The surface at issue here is a patchwork of helices and loops on the co-chaperone DjlA N-terminal domain-containing protein. It takes in a largely hydrophobic N-terminal helix, a loop that mixes polar and aromatic side chains, and neighboring helices dotted with charges.

The target sequence: MLNQIKLFFTQHIALSASENTLEEKLQLATVVLFLEMMYMDDKVDPKEQEVILSLVHQNFSLTAEQATSLIELAEQQRKQATDYFQFTSLINKEYSLEQKVRLIESLWKIAFIDGVLDMNEEYLVRKIADLLHVPHTAFIMAKNRLEPAIS

The starting design, a 68-residue minibinder with three helices: SDEFERRRERIIAEMARLVEEIMASPDQEAALREAKRYMLENDFLPSAWHLVKELVRALRAARERAAQ

Modelled complex:
Amino acid sequence: MLNQIKLFFTQHIALSASENTLEEKLQLATVVLFLEMMYMDDKVDPKEQEVILSLVHQNFSLTAEQATSLIELAEQQRKQATDYFQFTSLINKEYSLEQKVRLIESLWKIAFIDGVLDMNEEYLVRKIADLLHVPHTAFIMAKNRLEPAIS
Amino acid sequence: SDEFERRRERIIAEMARLVEEIMASPDQEAALREAKRYMLENDFLPSAWHLVKELVRALRAARERAAQ
């Protein structure tokens, strides 16, 4: 049983060295984190897919075709990934605090898409912010900037 | 790359142990809830939890088919 279980995970989990440019690696790592927001619950929301496409298009100044291709590559990386380390280690090494805060703002946009903040999504944004060493004040300010107005 | 491979091996072993513990548990739903909590608290991606859950589901179905 254990050897068959390990074989299953060996076949589905890969930590391959990427041949992409540093910029492409950072974009992939960022988009994987966006996609993980969709999979936080057991339900996939089509509106989240639309927001992620818009974020990728806007944040990286890509064409719609380029953004779609990047998301497809990130989906393949996501399916082979198990923990945050490979993505957050790269982002920590290369991104400024400002770039990390913009990433956190993008995660908040995904979390607030239907106007109701899910506790599991809030937990995930906080976890990523902690792993990226984003100060708590910046994390809260990003949340406040992206939270829909209460009427 | 060598650090990533060592980490991959540790992660695979840990995920395999979780699946075995769930399958051996007399209360598999409670074991699933505990495994989910553990994985989220220990820096596993949501995708890794879903992979564990889907494998447990597949193994349960296989066990039921074999049980007459």
């Amino acid at each position: 049983m254990l050897n068959q279980i390990k074989l299953f995970f060996t076949q589905h989990i890969a930590l391959s060295a990427s041949e992409n440019t540093l910029e492409e690696k950072l974009q992939l790592a960022t988009v994987v984190l966006f996609l993980e927001m969709m999979y936080m619950d057991d339900k996939v929301d089509p509106k989240e897919q639309e927001v992620i496409l818009s974020l990728v298009h806007q944040n990286f100044s890509l064409t719609a075709e380029q953004a779609t291709s990047l998301i497809e590559l990130a989906e393949q990386q996501r399916k082979q990934a198990t923990d945050y380390f490979q993505f957050t280690s790269l982002i920590n090494k290369e991104y400024s605090l400002e770039q990390k805060v913009r990433l956190i703002e993008s995660l908040w946009k995904i979390a607030f898409i239907d106007g109701v903040l899910d506790m599991n999504e809030e937990y995930l944004v906080r976890k990523i912010a902690d792993l990226l060493h984003v100060p708590h004040t910046a994390f809260i300010m990003a949340k406040n900037r992206l939270e829909p107005a209460i009427s | 790359s060598d650090e990533f491979e060592r980490r991959r091996e540790r992660i695979i072993a840990e995920m395999a142990r979780l699946v075995e513990e769930i399958m051996a548990s007399p209360d598999q739903e409670a074991a699933l809830r505990e495994a989910k909590r553990y994985m989220l608290e220990n820096d596993f991606l949501p995708s890794a939890w879903h992979l564990v859950k889907e494998l447990v589901r597949a193994l349960r179905a296989a066990r039921e088919r074999a049980a007459q």

Every structure and binding outcome here comes from computation, and none has been measured. A script chooses the substitutions and applies them to the running best, and they carry forward only if the variant takes its place. Residues belong to the binder unless marked as the target's.

The first variant changes Ile11 to Val in helix 1 and Phe44 to Asn in the loop before helix 3. The starting design cannot be placed reliably on the target, so neither old residue has known partners. Given this pair, the model expects diminished binding. The variant cannot be placed either, leaving no contacts to explain why.

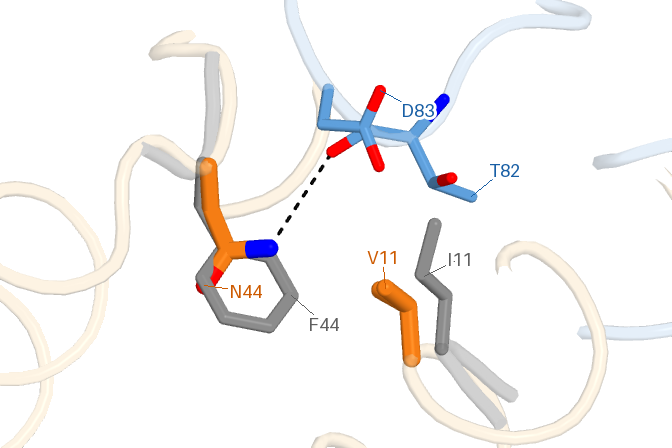
Ile11 to Val and Phe44 to Asn near target Thr82 and Asp83, with old side chains gray, new ones orange and target residues blue. Each close-up shows one of several predicted models, with close polar atoms joined by dashes; the text goes by what most predictions agree on, which may be fewer bonds.

Next come Leu40 to Phe in helix 2, Phe44 to Pro in the loop and Leu51 to Ala in helix 3. Under these substitutions, predicted affinity moves downward. They add a ring, stiffen the loop and trim a hydrophobic side chain, but without a trustworthy complex the cause stays open.

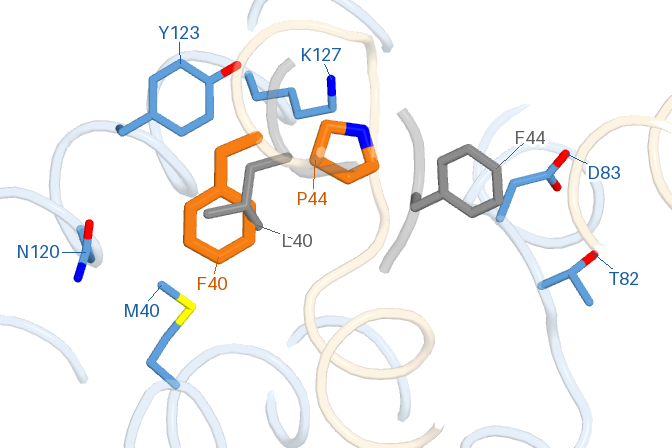
Leu40 to Phe and Phe44 to Pro, with target Met40, Thr82, Asp83, Tyr123 and Lys127.

Another variant combines Ile11 to Val and Ala16 to Thr in helix 1 with Lys53 to Met in helix 3. Versus the running best, still the starting design, it is predicted to bind worse. Its position on the target is again too uncertain to interpret.

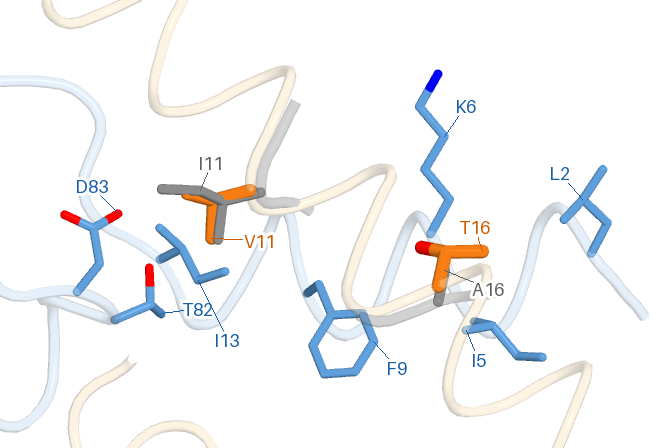
Ala16 to Thr and Ile11 to Val, with target Ile5, Lys6, Phe9, Thr82 and Asp83.

Now Phe44 to Met in the loop is paired with Pro46 to His at the start of helix 3. This variant is predicted to bind the target far better, and it becomes the running best. A well-defined complex appears, in which Met44 only grazes target Thr82, Asp83 and Tyr84. His46 rests against target Tyr39 and Met40 and hydrogen-bonds to target Asp42 and the backbone of target Tyr39, while its own backbone bonds to target Glu36. Proline has neither a backbone NH nor a polar side chain, so His46 plausibly supplies missing chemistry, though the two substitutions cannot be separated.

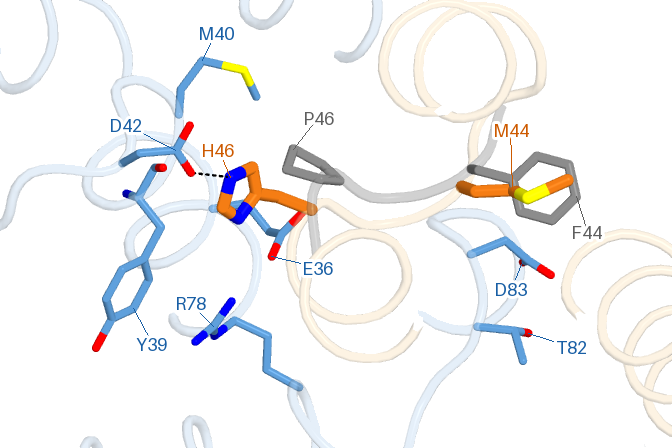
Pro46 to His and Phe44 to Met, with target Glu36, Tyr39, Met40, Asp42 and Thr82.

In helix 1, Ala16 to Phe arrives with Glu20 to Asp. Ala16 nestles among target Ile5, Lys6 and Phe9, while Glu20 touches target Leu2 and hydrogen-bonds to its backbone. Versus the running best, this variant is expected to be much the weaker binder. It no longer settles into a reliable position. A phenyl ring may not fit where a methyl group sat, and aspartate may be too short to make the bond.

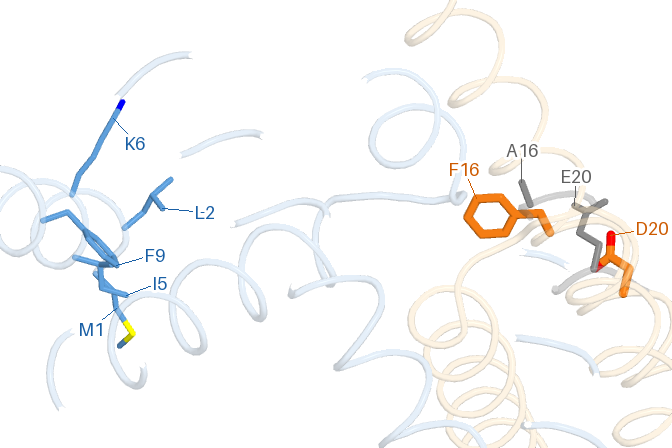
Ala16 to Phe and Glu20 to Asp, with target Leu2, Ile5, Lys6 and Phe9.

The next pair is Ile12 to Tyr and Asp43 to Asn. Ile12, in helix 1, lies against target Lys6, Phe9 and Ile13. Asp43, in the loop, forms a salt bridge with target Lys127 and a backbone-to-backbone hydrogen bond with target Tyr84. In the model, the variant binds far less strongly than the running best. Tyr12 contacts target Thr82 instead of the N-terminal helix, and Arg8 loses its hold on target Thr10, Ile13 and Leu15. Asn43 keeps the backbone bond and touches target Leu131, but the salt bridge becomes an ordinary hydrogen bond. Lost packing and lost charge could both contribute.

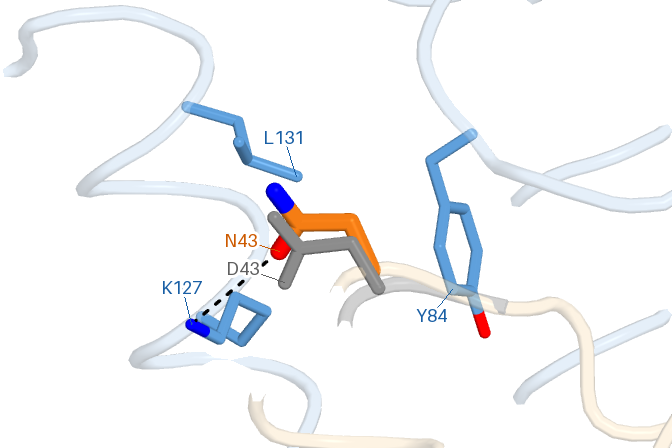
Asp43 to Asn, with target Tyr84, Lys127 and Leu131.

Lys36 to Arg in helix 2 comes with His50 to Gln in helix 3. Lys36 forms a salt bridge with target Asp42, and His50 has no consistent partner. Given these substitutions, the model expects improved binding, and both carry forward. Arg36 trades the salt bridge for a hydrogen bond to the backbone of target Met40, Gln50 brushes target Asp42 and Arg78, and Arg8 loses its bond to target Thr10. Arginine's longer reach may suit this spot, though the contacts do not clearly explain the gain.

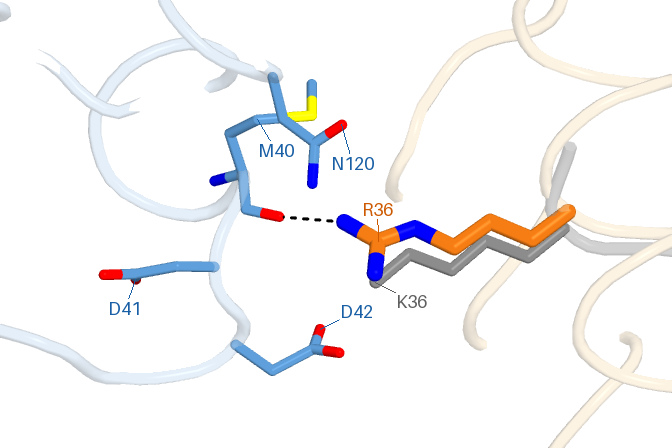
Lys36 to Arg, with target Met40, Asp41, Asp42 and Asn120.

Val19 to Leu and Met44 to Asn follow. Val19, in helix 1, meets target Ile5 and Phe9, while Met44 skims the target loop around Asp83. Under this pair, computed affinity moves sharply downward. No dependable complex remains. Leucine may crowd a snug site, or the binder's loop may tolerate asparagine poorly.

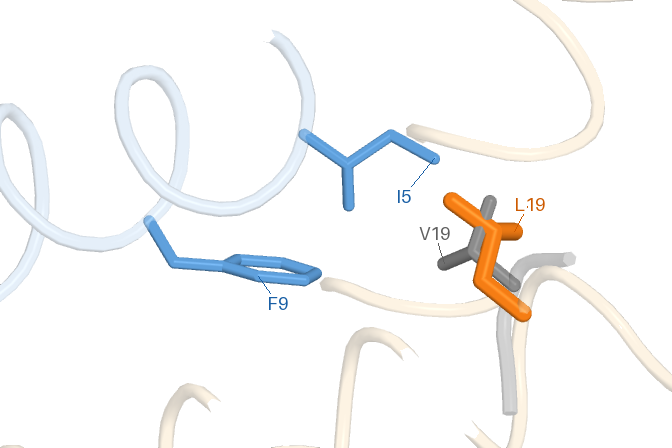
Val19 to Leu, overlaid on the earlier design's pose, with target Ile5 and Phe9.

Phe4 to Ile and Met23 to Ile alter opposite ends of helix 1. Phe4 leans on target Phe85, and Met23 makes no lasting contact with the target. Versus the running best, the variant is predicted to bind better, so it takes over. Ile4 touches both Phe85 and Gln86 of the target, while Ile23 stays out of the interface. Elsewhere, Glu20 gains contact with target Ile5, and Arg7 loses it with target Asp83. The helix may sit more favorably, through either substitution.

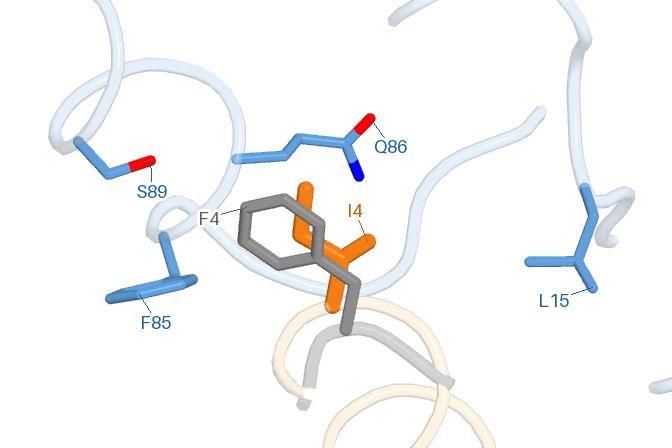
Phe4 to Ile, with target Leu15, Phe85, Gln86 and Ser89.

The next variant carries Met44 to Phe and Leu51 to Phe. Met44 is at the fringe of the interface, whereas Leu51 fits against target Phe9, His12 and Ile13. The prediction is that it binds the target far worse. Phe44 remains a glancing contact. Phe51 adds target Phe8, but Arg8, Glu20 and Val52 lose packing with target Ile13, Ile5 and Phe9, respectively. The larger ring may wedge its neighbors away from the target helix.

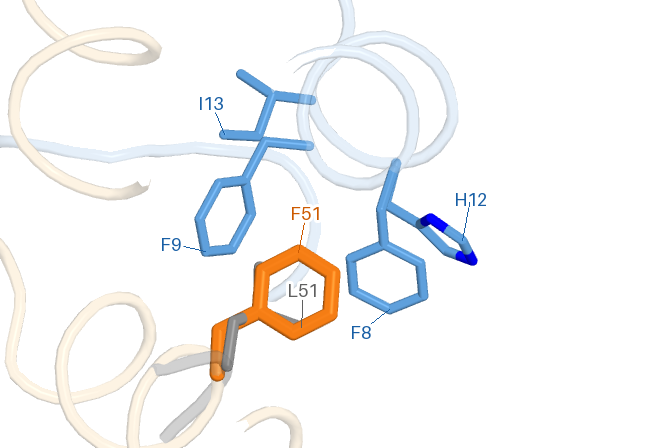
Leu51 to Phe, with target Phe8, Phe9, His12 and Ile13.

Ile11 to Asn, Met44 to Ile and His46 to Asn are tried together. Ile11 sits against target Thr82 and Asp83, which Met44 grazes, and His46 links target Glu36, Tyr39, Met40 and Asp42. Versus the running best, this is the weaker binder by a wide predicted margin. Asn11 hydrogen-bonds to target Thr82 and Asp83, and Ile44 stays peripheral. Asn46 turns toward target Glu36 and gives up target Tyr39 and Asp42, while helix 1 loses packing with target Ile13 and Leu15. Losing histidine's reach is one plausible cause.

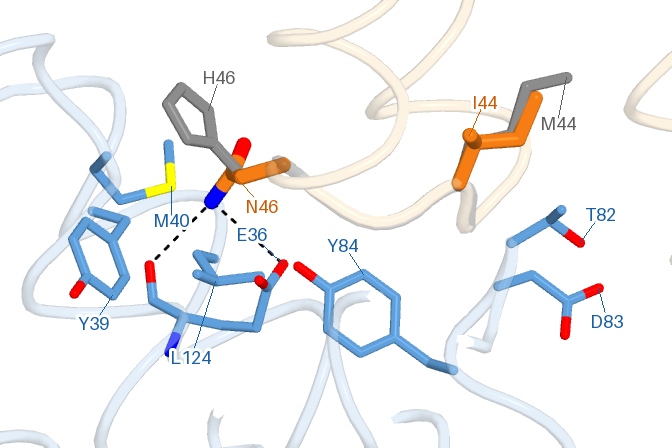
His46 to Asn and Met44 to Ile, with target Glu36, Tyr39, Met40, Thr82 and Tyr84.

Glu20 to Asp returns, this time with His46 to Tyr. Glu20 now touches target Met1, Leu2 and Ile5, and His46 holds its network around target Tyr39. As modelled, the variant binds far less strongly than the running best. Asp20 loses the backbone bond to target Leu2 and scarcely reaches target Met1. Tyr46 keeps its bonds to target Glu36 and Asp42 but not to target Tyr39, and Ser47 loses its backbone bond to target Glu36. Side-chain length probably matters at both sites.

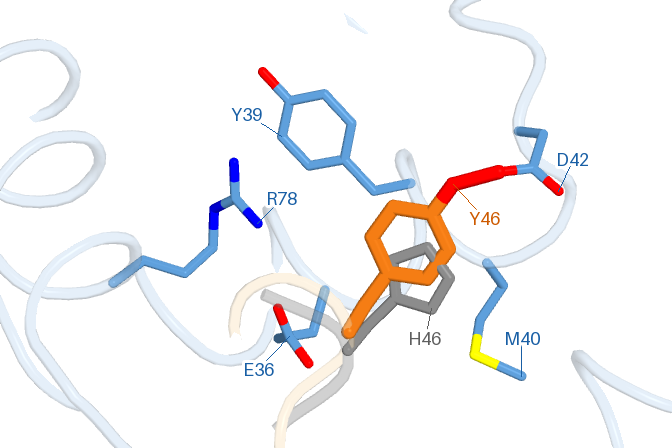
His46 to Tyr, with target Glu36, Tyr39, Met40, Asp42 and Arg78.

Arg7 to Met, Met15 to Leu and Leu40 to Phe come next. Arg7 rests on target Phe85, Met15 on target Phe9 and Ile13, and Leu40 on target Tyr123. Given this trio, the model expects greatly diminished binding. Phe40 adds contacts with target Leu124 and Lys127, but Met7 disengages, Leu15 loses target Ile13, and Glu3 and Ile4 come away from target Phe85. Gains on helix 2 apparently cannot repay a loosened helix 1.

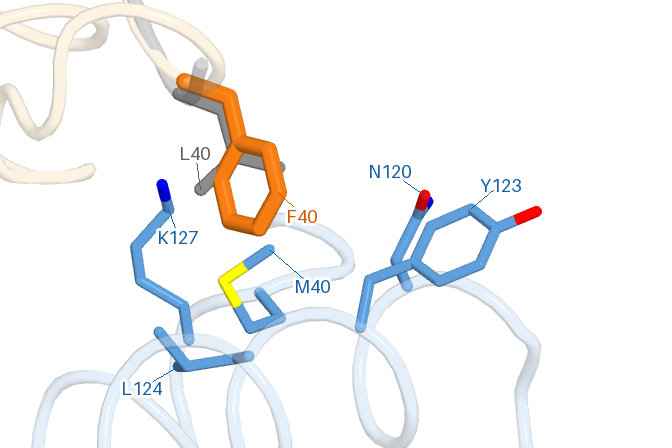
Leu40 to Phe, with target Met40, Asn120, Tyr123, Leu124 and Lys127.

Arg7 to Lys is paired with Leu59 to Pro. Arg7 contacts target Phe85, and Leu59, in helix 3, just reaches target Met1. Under these substitutions, predicted affinity moves downward. Lys7 keeps the contact with target Phe85, while Pro59 has no stable partner. Proline interrupts a helix's backbone hydrogen bonds, which makes it a reasonable suspect, though lysine may contribute.

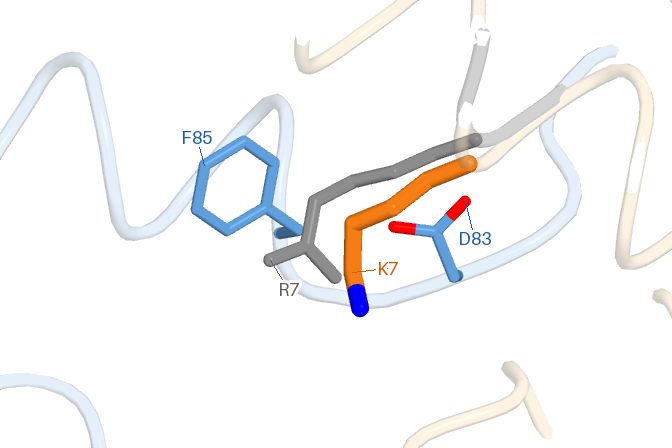
Arg7 to Lys, with target Asp83 and Phe85.

Another variant combines Glu41 to Ser in helix 2 with Leu55 to Tyr and Leu59 to Ile in helix 3. Glu41 lightly touches target Tyr123 and Lys127, Leu55 tucks against target Ile5, Phe8 and Phe9, and Leu59 brushes target Met1. Versus the running best, it is predicted to bind far worse. Its placement becomes uncertain, perhaps because tyrosine is too bulky for leucine's hydrophobic niche.

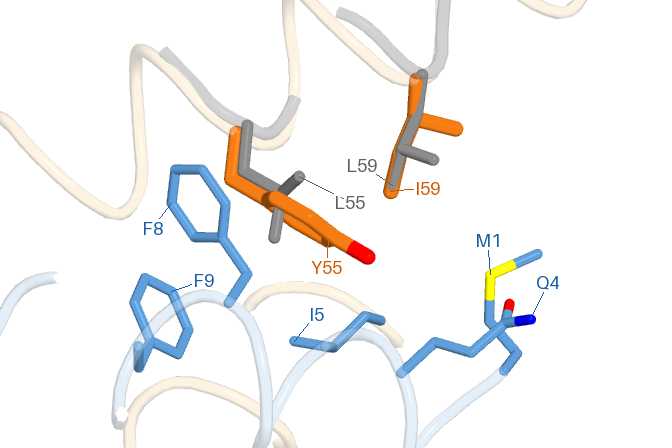
Leu55 to Tyr and Leu59 to Ile, overlaid on the earlier design's pose, with target Met1, Ile5, Phe8 and Phe9.

Glu3 to Leu, Ala48 to Pro and Leu55 to Phe follow. Glu3, in helix 1, meets target Phe85, Ala48, in helix 3, meets target Thr82, and Leu55 occupies the niche just described. This variant is expected to bind the target far worse. Each new residue keeps the old partners and some contacts appear elsewhere, but Ala16, Glu20 and Leu40 lose target Phe9, Ile5 and Tyr123, respectively. A ring at 55 or a proline at 48 may shift how the whole binder sits.

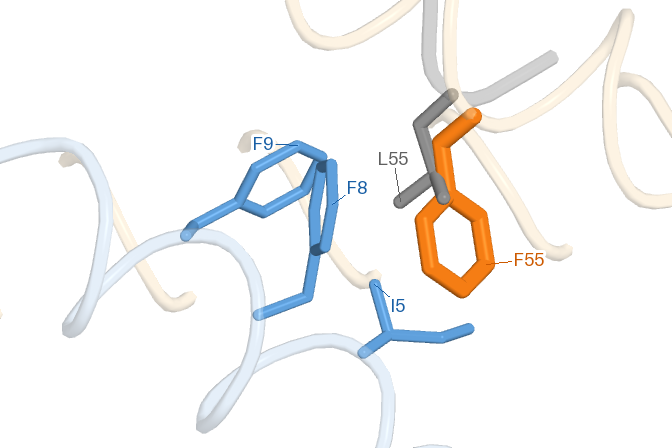
Leu55 to Phe, with target Ile5, Phe8 and Phe9.

Arg37 to Tyr comes with Leu45 to Tyr. Arg37, in helix 2, has no regular partner on the target. Leu45, in the loop, is surrounded by target Glu36, Ala81, Thr82, Asp83, Tyr84 and Phe87, and its backbone bonds to that of target Thr82. Versus the running best, the variant is predicted to be a much weaker binder. The model finds no convincing arrangement for it, suggesting that the pocket around Leu45 has no room for tyrosine.

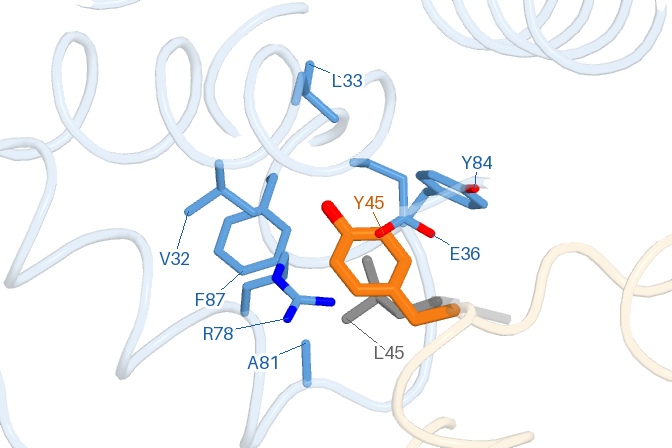
Leu45 to Tyr, with target Val32, Glu36, Ala81, Tyr84 and Phe87.

Arg7 to Tyr is tried with Lys53 to Arg. Arg7 lies on target Phe85, and Lys53 forms a salt bridge with target Asp42. Computed binding is far less strong than for the running best. Arg53 preserves the salt bridge, but Tyr7 moves to target Asp83, and Glu3 and Ile4 lose their hold around target Phe85. As in the Met7 variant, the start of helix 1 seems to peel away.

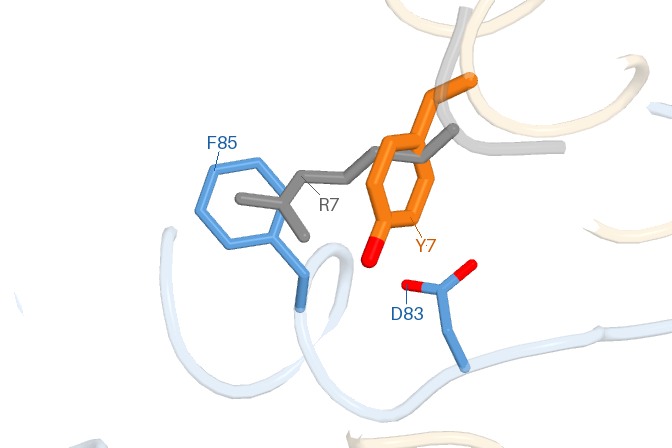
Arg7 to Tyr, with target Asp83 and Phe85.

Ile11 to Asn reappears, now with Leu40 to Met and Ser47 to Ala. Ile11 touches target Thr82 and Asp83, and Leu40 touches target Tyr123. Ser47, in helix 3, hydrogen-bonds to target Glu36 and the backbone of target Arg78. Given these substitutions, the model expects improved binding, and the variant becomes the running best. Asn11 hydrogen-bonds to target Thr82 and Asp83, and binder Met40 keeps target Tyr123 while its backbone bonds to target Lys127. Ala47 retains both partners but loses the bond to target Arg78. Arg7 gains a salt bridge with target Asp83, and Arg8 regains its bond to target Thr10. Better polar pairing may explain the gain, though Asn11 made the same bonds in an earlier variant that fared badly.

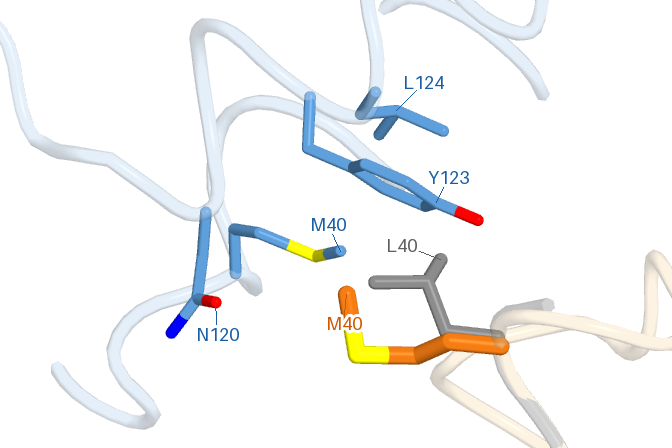
Leu40 to Met, with target Met40, Asn120, Tyr123 and Leu124.

That variant is the overall best, with a confidently modelled interface and far better predicted binding than the start. It carries Phe4 to Ile, Ile11 to Asn, Met23 to Ile, Lys36 to Arg, Leu40 to Met, Phe44 to Met, Pro46 to His, Ser47 to Ala and His50 to Gln.

Its sequence: SDEIERRRERNIAEMARLVEEIIASPDQEAALREARRYMMENDMLHAAWQLVKELVRALRAARERAAQ

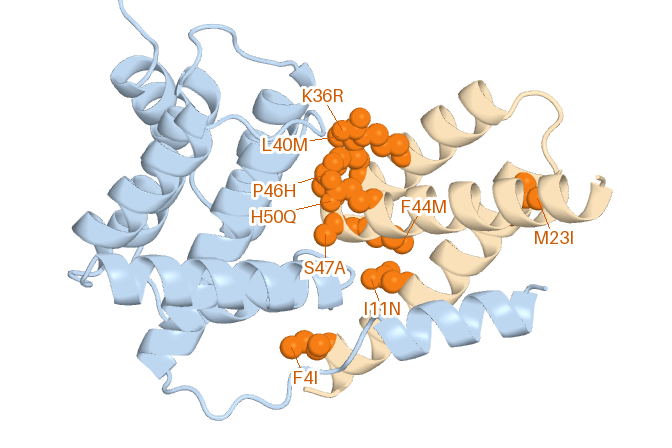
The whole final complex, with the target pale blue, the binder pale orange and side chains that differ from the start as orange spheres.

What does this target want from a binder? Every variant changes several residues, so lessons about single positions are inferences. Against the target's N-terminal helix, especially its Ile5 and Phe9 and the adjoining Ile13, the predictions favor a close fit of nonaromatic hydrophobic side chains: Ile12, Met15, Ala16, Val19, Leu51, Val52 and Leu55. Long polar residues, Arg8 and Glu20, fasten the two ends to the target's backbone.

Along the target loop from Ala81 to Tyr84, they favor Leu45 in the pocket, backbone pairing through positions 43 and 45, and an acidic Asp43 facing target Lys127. Ile4 and Arg7 cover target Phe85, and Asn11 suits target Thr82 and Asp83. Around target Glu36, Tyr39 and Asp42, they favor His46, which both packs and hydrogen-bonds, supported by Arg36 and Lys53. Flexible methionines are preferred at binder positions 40 and 44, although the light contacts at 44 do not say why.

The predictions argue against aromatic rings at 7, 12, 16, 45, 51 and 55, a shorter side chain at 20, replacing His46, and proline in helix 3. They favor side chains that fit their own site while leaving the rest of the interface seated.